The target is a CDI immunity protein domain-containing protein from Gammaproteobacteria. Its binding site spans helices and loops, with hydrophobic side chains, acidic patches and a pair of arginines.

Target sequence: MKIEDLAFIASKSNNMERDITEYCEQYLCTPPECLNQLTLHVAENYHTGKYSYEFSDEVVNLVFGHMTDDFILDHTVGNTLPEPAFSIYLAFDSGEYQRRSDADTVCPIKKYTDPEIALILEEYKGT

The starting design is a 75-residue minibinder that meets this site with its N-terminal loop and first two helices.

Starting sequence: RRRRPLGPFSRGDLRLVFGAYALLKELRDEGEISPELSEEAQDAVLDVAEAVSDSDEAAAQMEDVIRRAVRRHRQ

Structure prediction before any mutation:
């Protein structure tokens, strides 16, 4: 199973615990590391235009729903939020709604999601 | 602040924060609160949780405050 397969499953499912567990067993990584890899994969492909906003947002919303599950927290050091998974979720969430302070013609995805995704990717690819 | 790892939190505090986030998002999507209020409340929940993360007493007070605010909103 590859990370692309996890993204597809996440967009079609309401629970991916088994799939995360299988991925982690295959690649010898922890569940929080899997969430970080998955959300980075989604952000990268969204940024290049391969993934739509709708697909990307569905994946990261399911990821957010798992972040406090026992199988995730059992492998989380110091009970910290998985990063960049949490920040990527917030970036996509910020595009889900229109603000009253913005004109009706403003696209919240272009104004809020796109710049934040670009910043996160710059931070995590510049190592 | 959104770009730094938040924590450490107790497991209970994390679930409270995420539960409050999910509720605020639901209220926004149902039109019961404005998007701006939901965003401000989400930031406040994270700020309070970070400030009280080392105290079971403070976490209980935060939970009680959130429960009362939700009850008041729905009256």

All structures and outcomes here are model predictions, and experiments might show different effects on binding. Every change is made in the binder, and each mutant is compared with the baseline, the best design up to that point.

## Mutant 1

Q: What happens with L14I in helix 1 and E36K in helix 2?

A: The mutant ranks lower and cannot be placed reliably on the target. In the baseline, L14 rests against target T68, L73 and L81, while E36 forms a salt bridge with target R100. Isoleucine's branching may fit poorly, and lysine may repel the arginine, but neither effect is isolated.

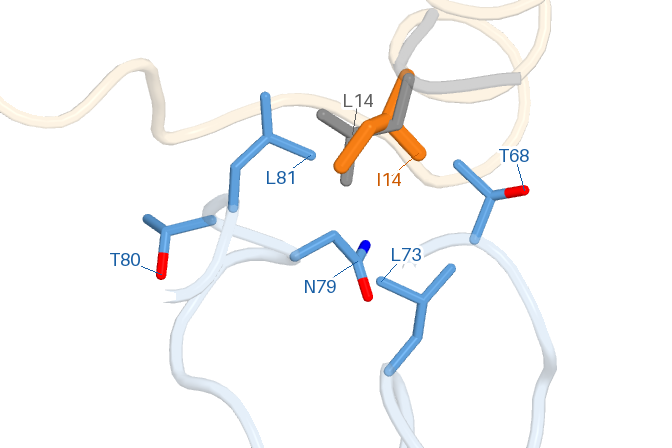
L14I with target T68, L73 and L81, showing the old side chain in gray, the new one in orange and target residues in blue. Throughout, dashed lines are the polar contacts of just the one model drawn; the text counts only contacts that most of the models share.

## Mutant 2

Q: How do F18Y and R28K, both in helix 1, fare?

A: They are predicted to weaken binding, and the mutant's placement is uncertain. F18 sits among target F64, T68, L81 and F86, where an added hydroxyl might not fit. R28 pairs with target D93 and E96 and lies against Y97; lysine keeps the charge but lacks arginine's flat end. Either change could be responsible.

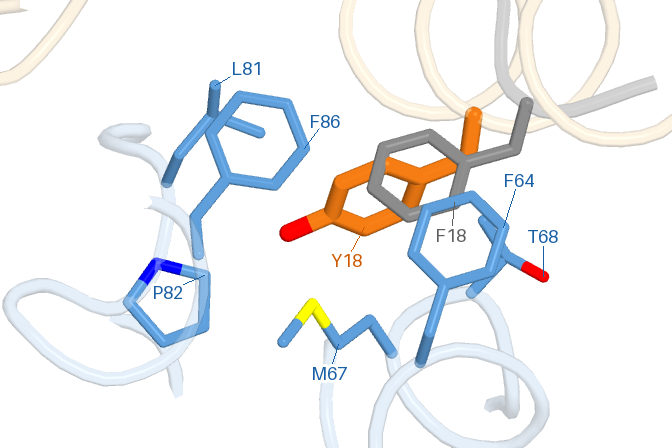
F18Y with target F64, T68, L81 and F86.

## Mutant 3

Q: What does P5Q do in the N-terminal loop?

A: The ranking is about the same, so the baseline stays. Proline leans on target E83, whereas glutamine finds no lasting partner, suggesting that this contact contributes little.

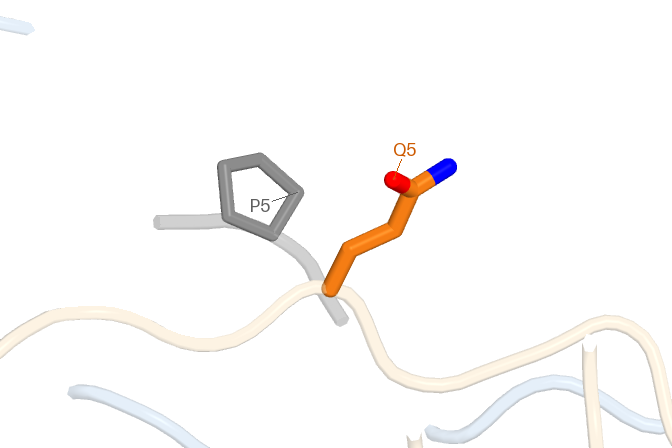
P5Q, with the old binder overlaid on the new pose and no target residue near enough to draw.

## Mutant 4

Q: What about R3Q, in the same loop?

A: Predicted binding is essentially unchanged. R3 only grazes target S87, E116 and E123, so little seems to be lost when neutral glutamine makes no consistent contact.

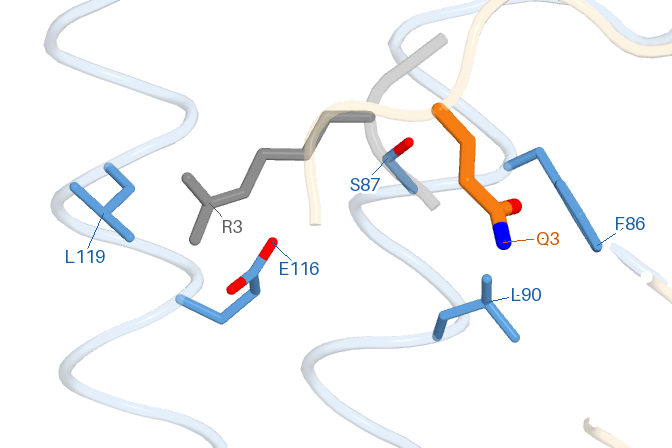
R3Q with target S87, L90 and E116.

## Mutant 5

Q: How does S38Y in helix 2 affect the design?

A: It is predicted to strengthen binding and joins the baseline. Serine has no regular contact with the target. Tyrosine reaches far enough to lay its ring against target Y97 and hydrogen-bond to D93, and binder Q42 also gains a hydrogen bond to D93. The gain probably comes from serving an aromatic and an acidic neighbour with one side chain.

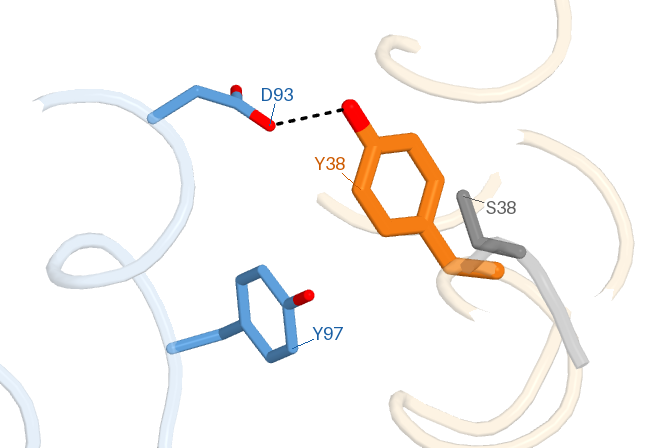
S38Y with target D93 and Y97.

## Mutant 6

Q: What follows from L6I in the N-terminal loop together with Y38R?

A: This mutant is predicted to bind worse. I6 preserves leucine's backbone hydrogen bond with target L81 and its packing against L81 and F86. R38 forms salt bridges with target D93 and E96 but gives up the Y97 contact. Binder R28 also loses its bridge to D93, and E36 its hydrogen bond to the target's R100 backbone. Y38R is the likelier cause, perhaps because the arginines compete for D93.

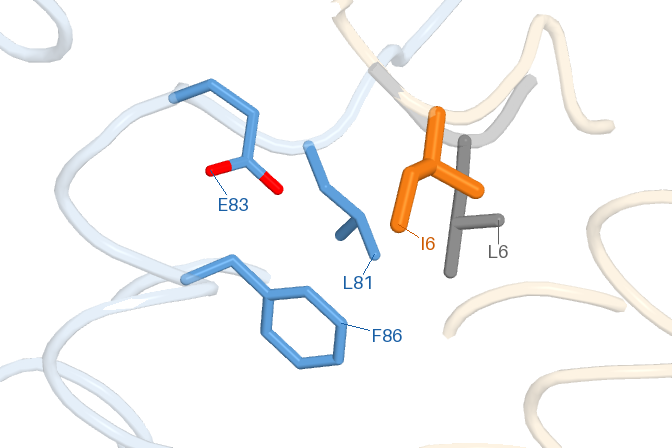
L6I with target L81, E83 and F86.

## Mutant 7

Q: Where does the design rank with R28Q in helix 1 and E39M in helix 2?

A: It ranks lower. Q28 loses the salt bridges to target D93 and E96 and only brushes Y97. M39 lies against target Y97 and R99 but cannot pair with R99's charge as glutamate does. Binder K25 also loses a hydrogen bond to target N61. The new packing apparently fails to cover these losses, whose separate costs are unknown.

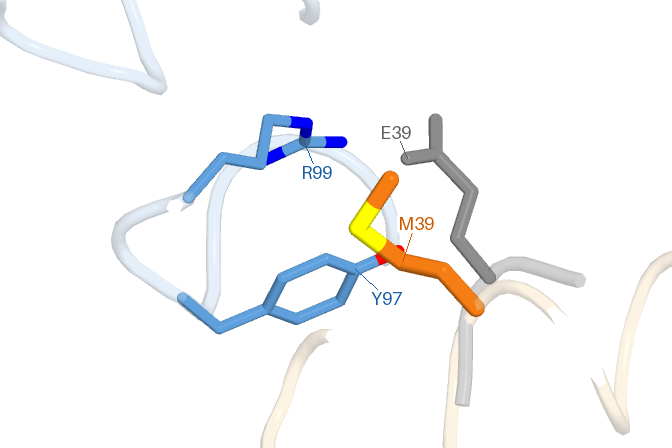
E39M with target Y97 and R99.

## Mutant 8

Q: What is the effect of L6V alone?

A: Binding is predicted to weaken. Leucine's packing against target L81 and F86 disappears, along with its backbone hydrogen bond to L81, leaving valine in faint contact with T80. Valine may be too short to hold the loop against this hydrophobic patch.

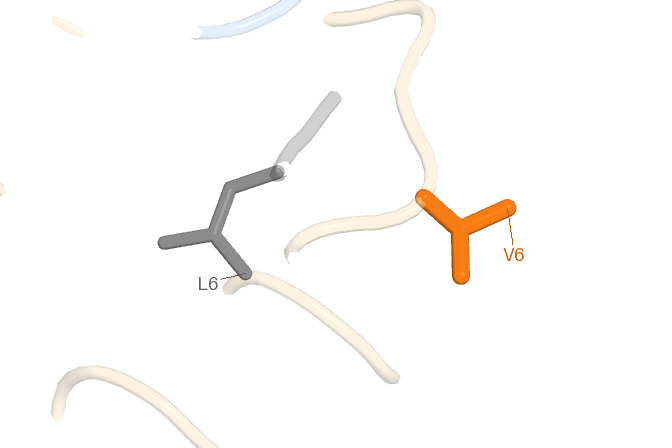
L6V, with the old binder superimposed on the new pose and no target residue within drawing range.

## Mutant 9

Q: How does helix 1 respond to R15K and F18Q?

A: The mutant ranks far higher, and both changes enter the baseline. K15 retains arginine's salt bridge with target D70 and hydrogen bond to the T68 backbone, and adds packing against L73. Q18 gives up phenylalanine's contacts with target L81 and F86, but stays against F64 and T68 and hydrogen-bonds to the F64 backbone and to T68.

Nearby, binder F9 trades a backbone hydrogen bond with target G78 for one with N79, while binder P8 leaves G78 and L14 leaves L73. Glutamine may satisfy polar groups that a ring cannot, though the credit belongs to the pair.

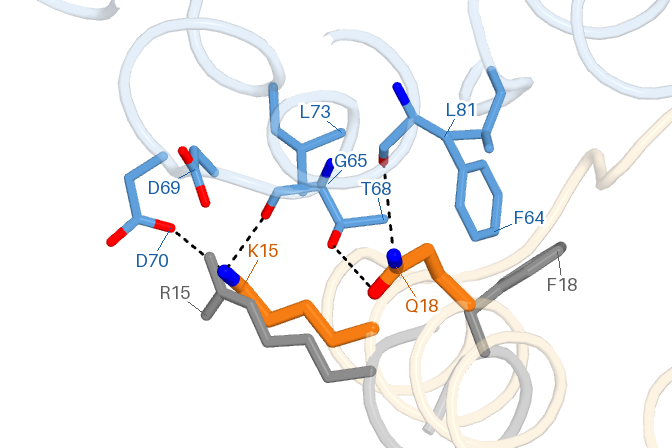
F18Q and R15K with target F64, T68, D70 and L73.

## Mutant 10

Q: What does L23R in helix 1 do?

A: It is predicted to bind better and is carried forward. Neither side chain keeps in contact with the target, and binder Q18 even loses its hydrogen bond to target T68, so the contacts do not explain the gain. Added positive charge might suit this acidic target at a distance.

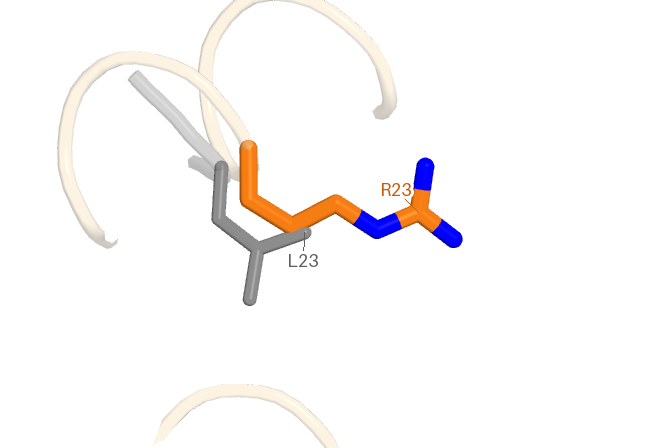
L23R, with no target residue close enough to show.

## Mutant 11

Q: What happens when R4E reverses a charge in the N-terminal loop?

A: The ranking hardly moves, and the change is not kept. R4 just skims target F86 and E4 has no stable contact, while binder Y21 gains packing against F86. Charge here seems to matter little.

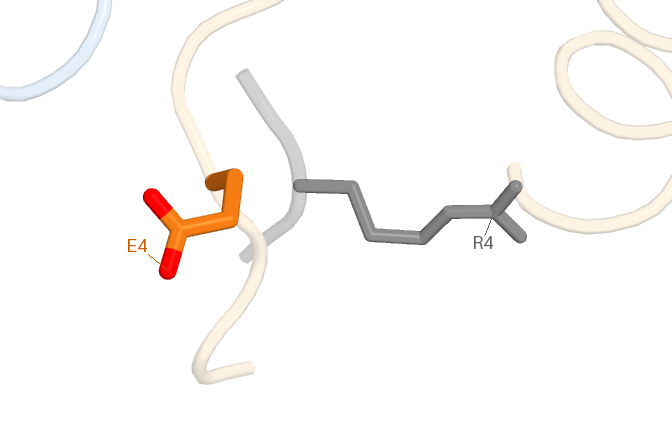
R4E, with the old binder laid over the new pose and no target residue near enough to appear.

## Mutant 12

Q: How does L6I fare alongside R11N in helix 1?

A: Predicted binding stays about level, leaving the baseline as it is. I6 again preserves leucine's contacts. N11 remains against target L73 but drops the salt bridges to D70 and D74, while binder K15 and Y21 gain packing against target L73 and F86, respectively. Those bridges appear dispensable in this combination, and the tolerance of isoleucine fits Y38R being the problem in mutant 6.

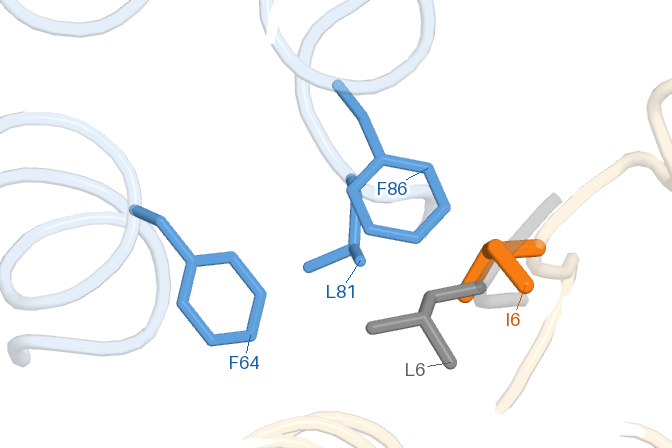
L6I with target F64, L81 and F86.

## Mutant 13

Q: What is the result of K25N in helix 1?

A: The mutant ranks alongside the baseline and is not adopted. Lysine's salt bridges with target D93 and E96 give way to a hydrogen bond with Y89. That bond may compensate, or the bridges may add little while binder R28 engages the same acids.

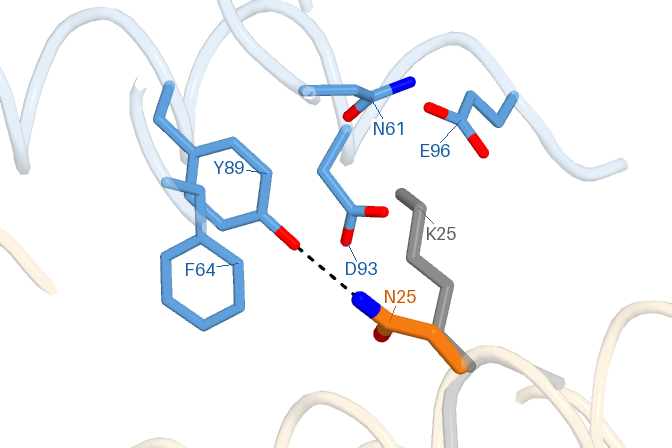
K25N with target Y89, D93 and E96.

## Mutant 14

Q: What comes of F9E in the N-terminal loop with L14M in helix 1?

A: The pair is predicted to weaken binding greatly. M14 extends leucine's current packing against target N79 and T80 to include L73 and L81. However, E9 loses the backbone hydrogen bonding to target N79 and scarcely reaches G78, and binder L6 loses its backbone bond with target L81. The loop's loosened grip is a plausible cause, though either change could trigger it.

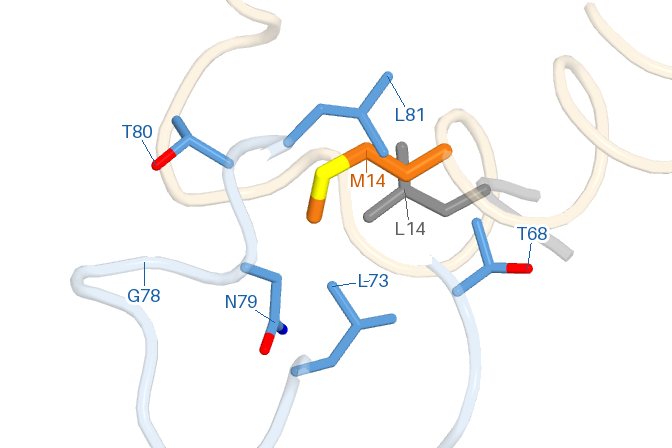
L14M with target L73, N79, T80 and L81.

## Mutant 15

Q: How does L14F do on its own?

A: It ranks lower. Phenylalanine meets the same target residues as leucine, N79 and T80, so the contacts offer no clear reason. Since the isoleucine and methionine mutants also rank lower, leucine's shape may fit best, although those two carry second changes.

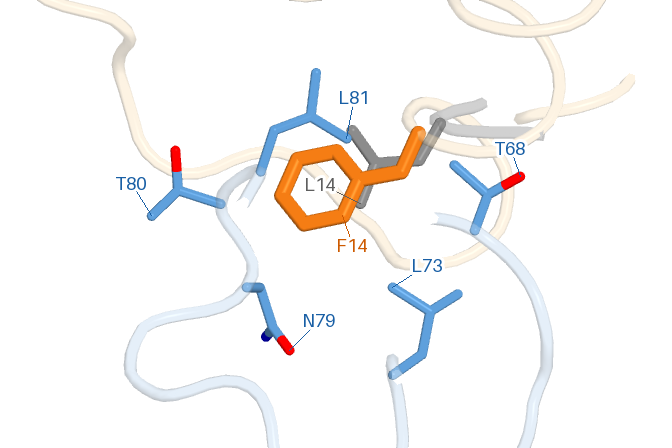
L14F with target L73, N79, T80 and L81.

## Mutant 16

Q: What happens with R3N in the N-terminal loop and R28M in helix 1?

A: No clear shift in binding is predicted, and the baseline stands. R3 now rests on target L90, whereas N3 only grazes L90 and E116. M28 forfeits the salt bridges to target D93 and E96 but stays against Y97, and binder Y38 gains packing against D93. Compared with R28Q in mutant 7, this hints that covering Y97 matters more than charge at position 28.

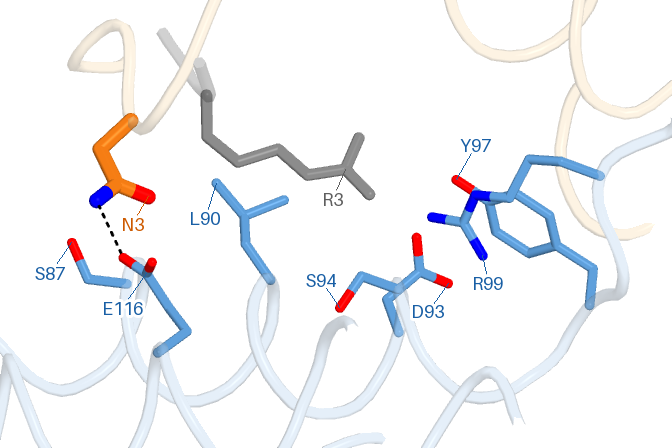
R3N with target L90 and E116.

## Mutant 17

Q: What do K15N in helix 1 and Y38I in helix 2 do together?

A: The mutant is predicted to bind far worse. N15 loses the salt bridge with target D70 and the hydrogen bond to the T68 backbone. I38 loses hold of target D93 and Y97, and binder R28 no longer bridges to D93. New loop contacts with target G78 and L81 do not make up for this. Both replacements are probably too short, but their shares of the loss cannot be separated.

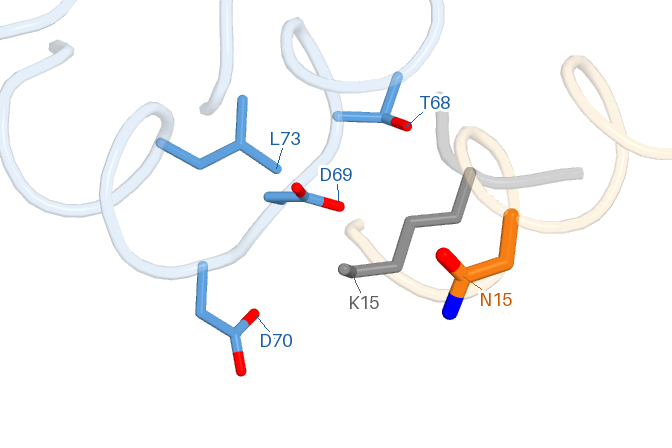
K15N with target T68, D70 and L73.

## Mutant 18

Q: What is the effect of E39R in helix 2?

A: Predicted binding weakens. E39 forms a salt bridge with target R99 and both hydrogen-bonds to and lies against Y97, whereas arginine keeps only a glancing contact with Y97. Repulsion from R99 probably contributes, and gains elsewhere with target G78 and N79 do not offset it. The methionine mutant also lacks this bridge and ranks lower.

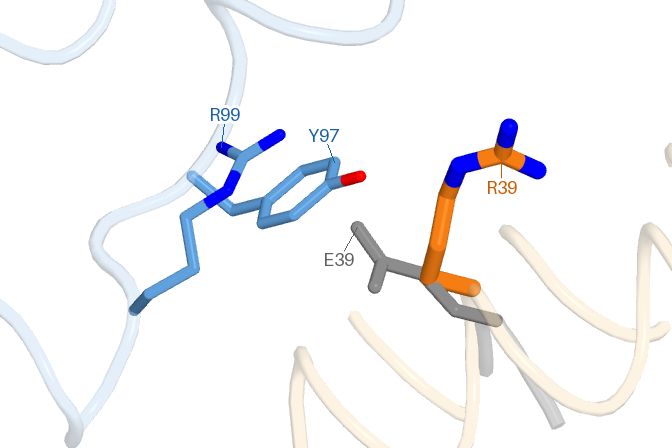
E39R with target Y97 and R99.

## The final design

The best design overall is mutant 10, which carries R15K, F18Q, L23R and S38Y. It ranks far higher than the start, and its interface is predicted with confidence.

Final sequence: RRRRPLGPFSRGDLKLVQGAYARLKELRDEGEISPELYEEAQDAVLDVAEAVSDSDEAAAQMEDVIRRAVRRHRQ

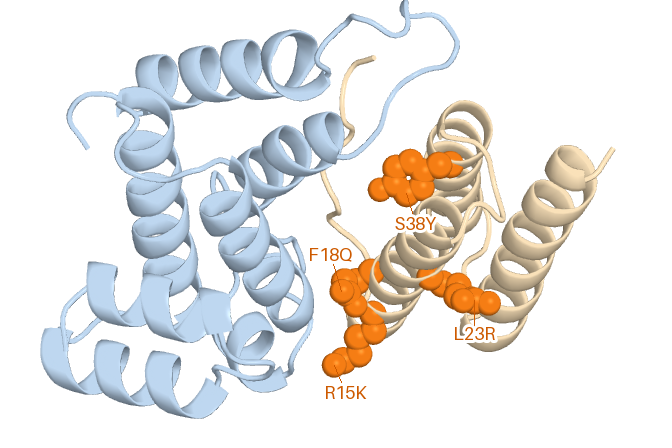
The final complex, with the target in pale blue, the binder in pale orange and side chains that differ from the start as orange spheres.

## What this target wants

In the binder's N-terminal loop, the predictions favor leucine or isoleucine at position 6, against target L81 and F86. They also favor keeping F9 and the loop's backbone hydrogen bonds to target N79 and L81.

In helix 1, they favor leucine at 14 and the combination of lysine at 15, reaching target D70 and T68, with glutamine at 18, bonding to the F64 backbone. Position 28 seems to need a long side chain covering target Y97. Arginine at 23 is favored without a direct contact.

In helix 2, they favor tyrosine at 38 for target D93 and Y97, and glutamate at 39 for R99. Keeping E36 opposite target R100 is sensible, though less certain. Binder positions 3, 4, 5, 11 and 25 tolerate the replacements tried.

The predictions argue against valine at 6, phenylalanine at 14 and arginine at 39. On the evidence of paired changes, they also discourage glutamate at 9, a shorter side chain at 15 and giving up the tyrosine at 38.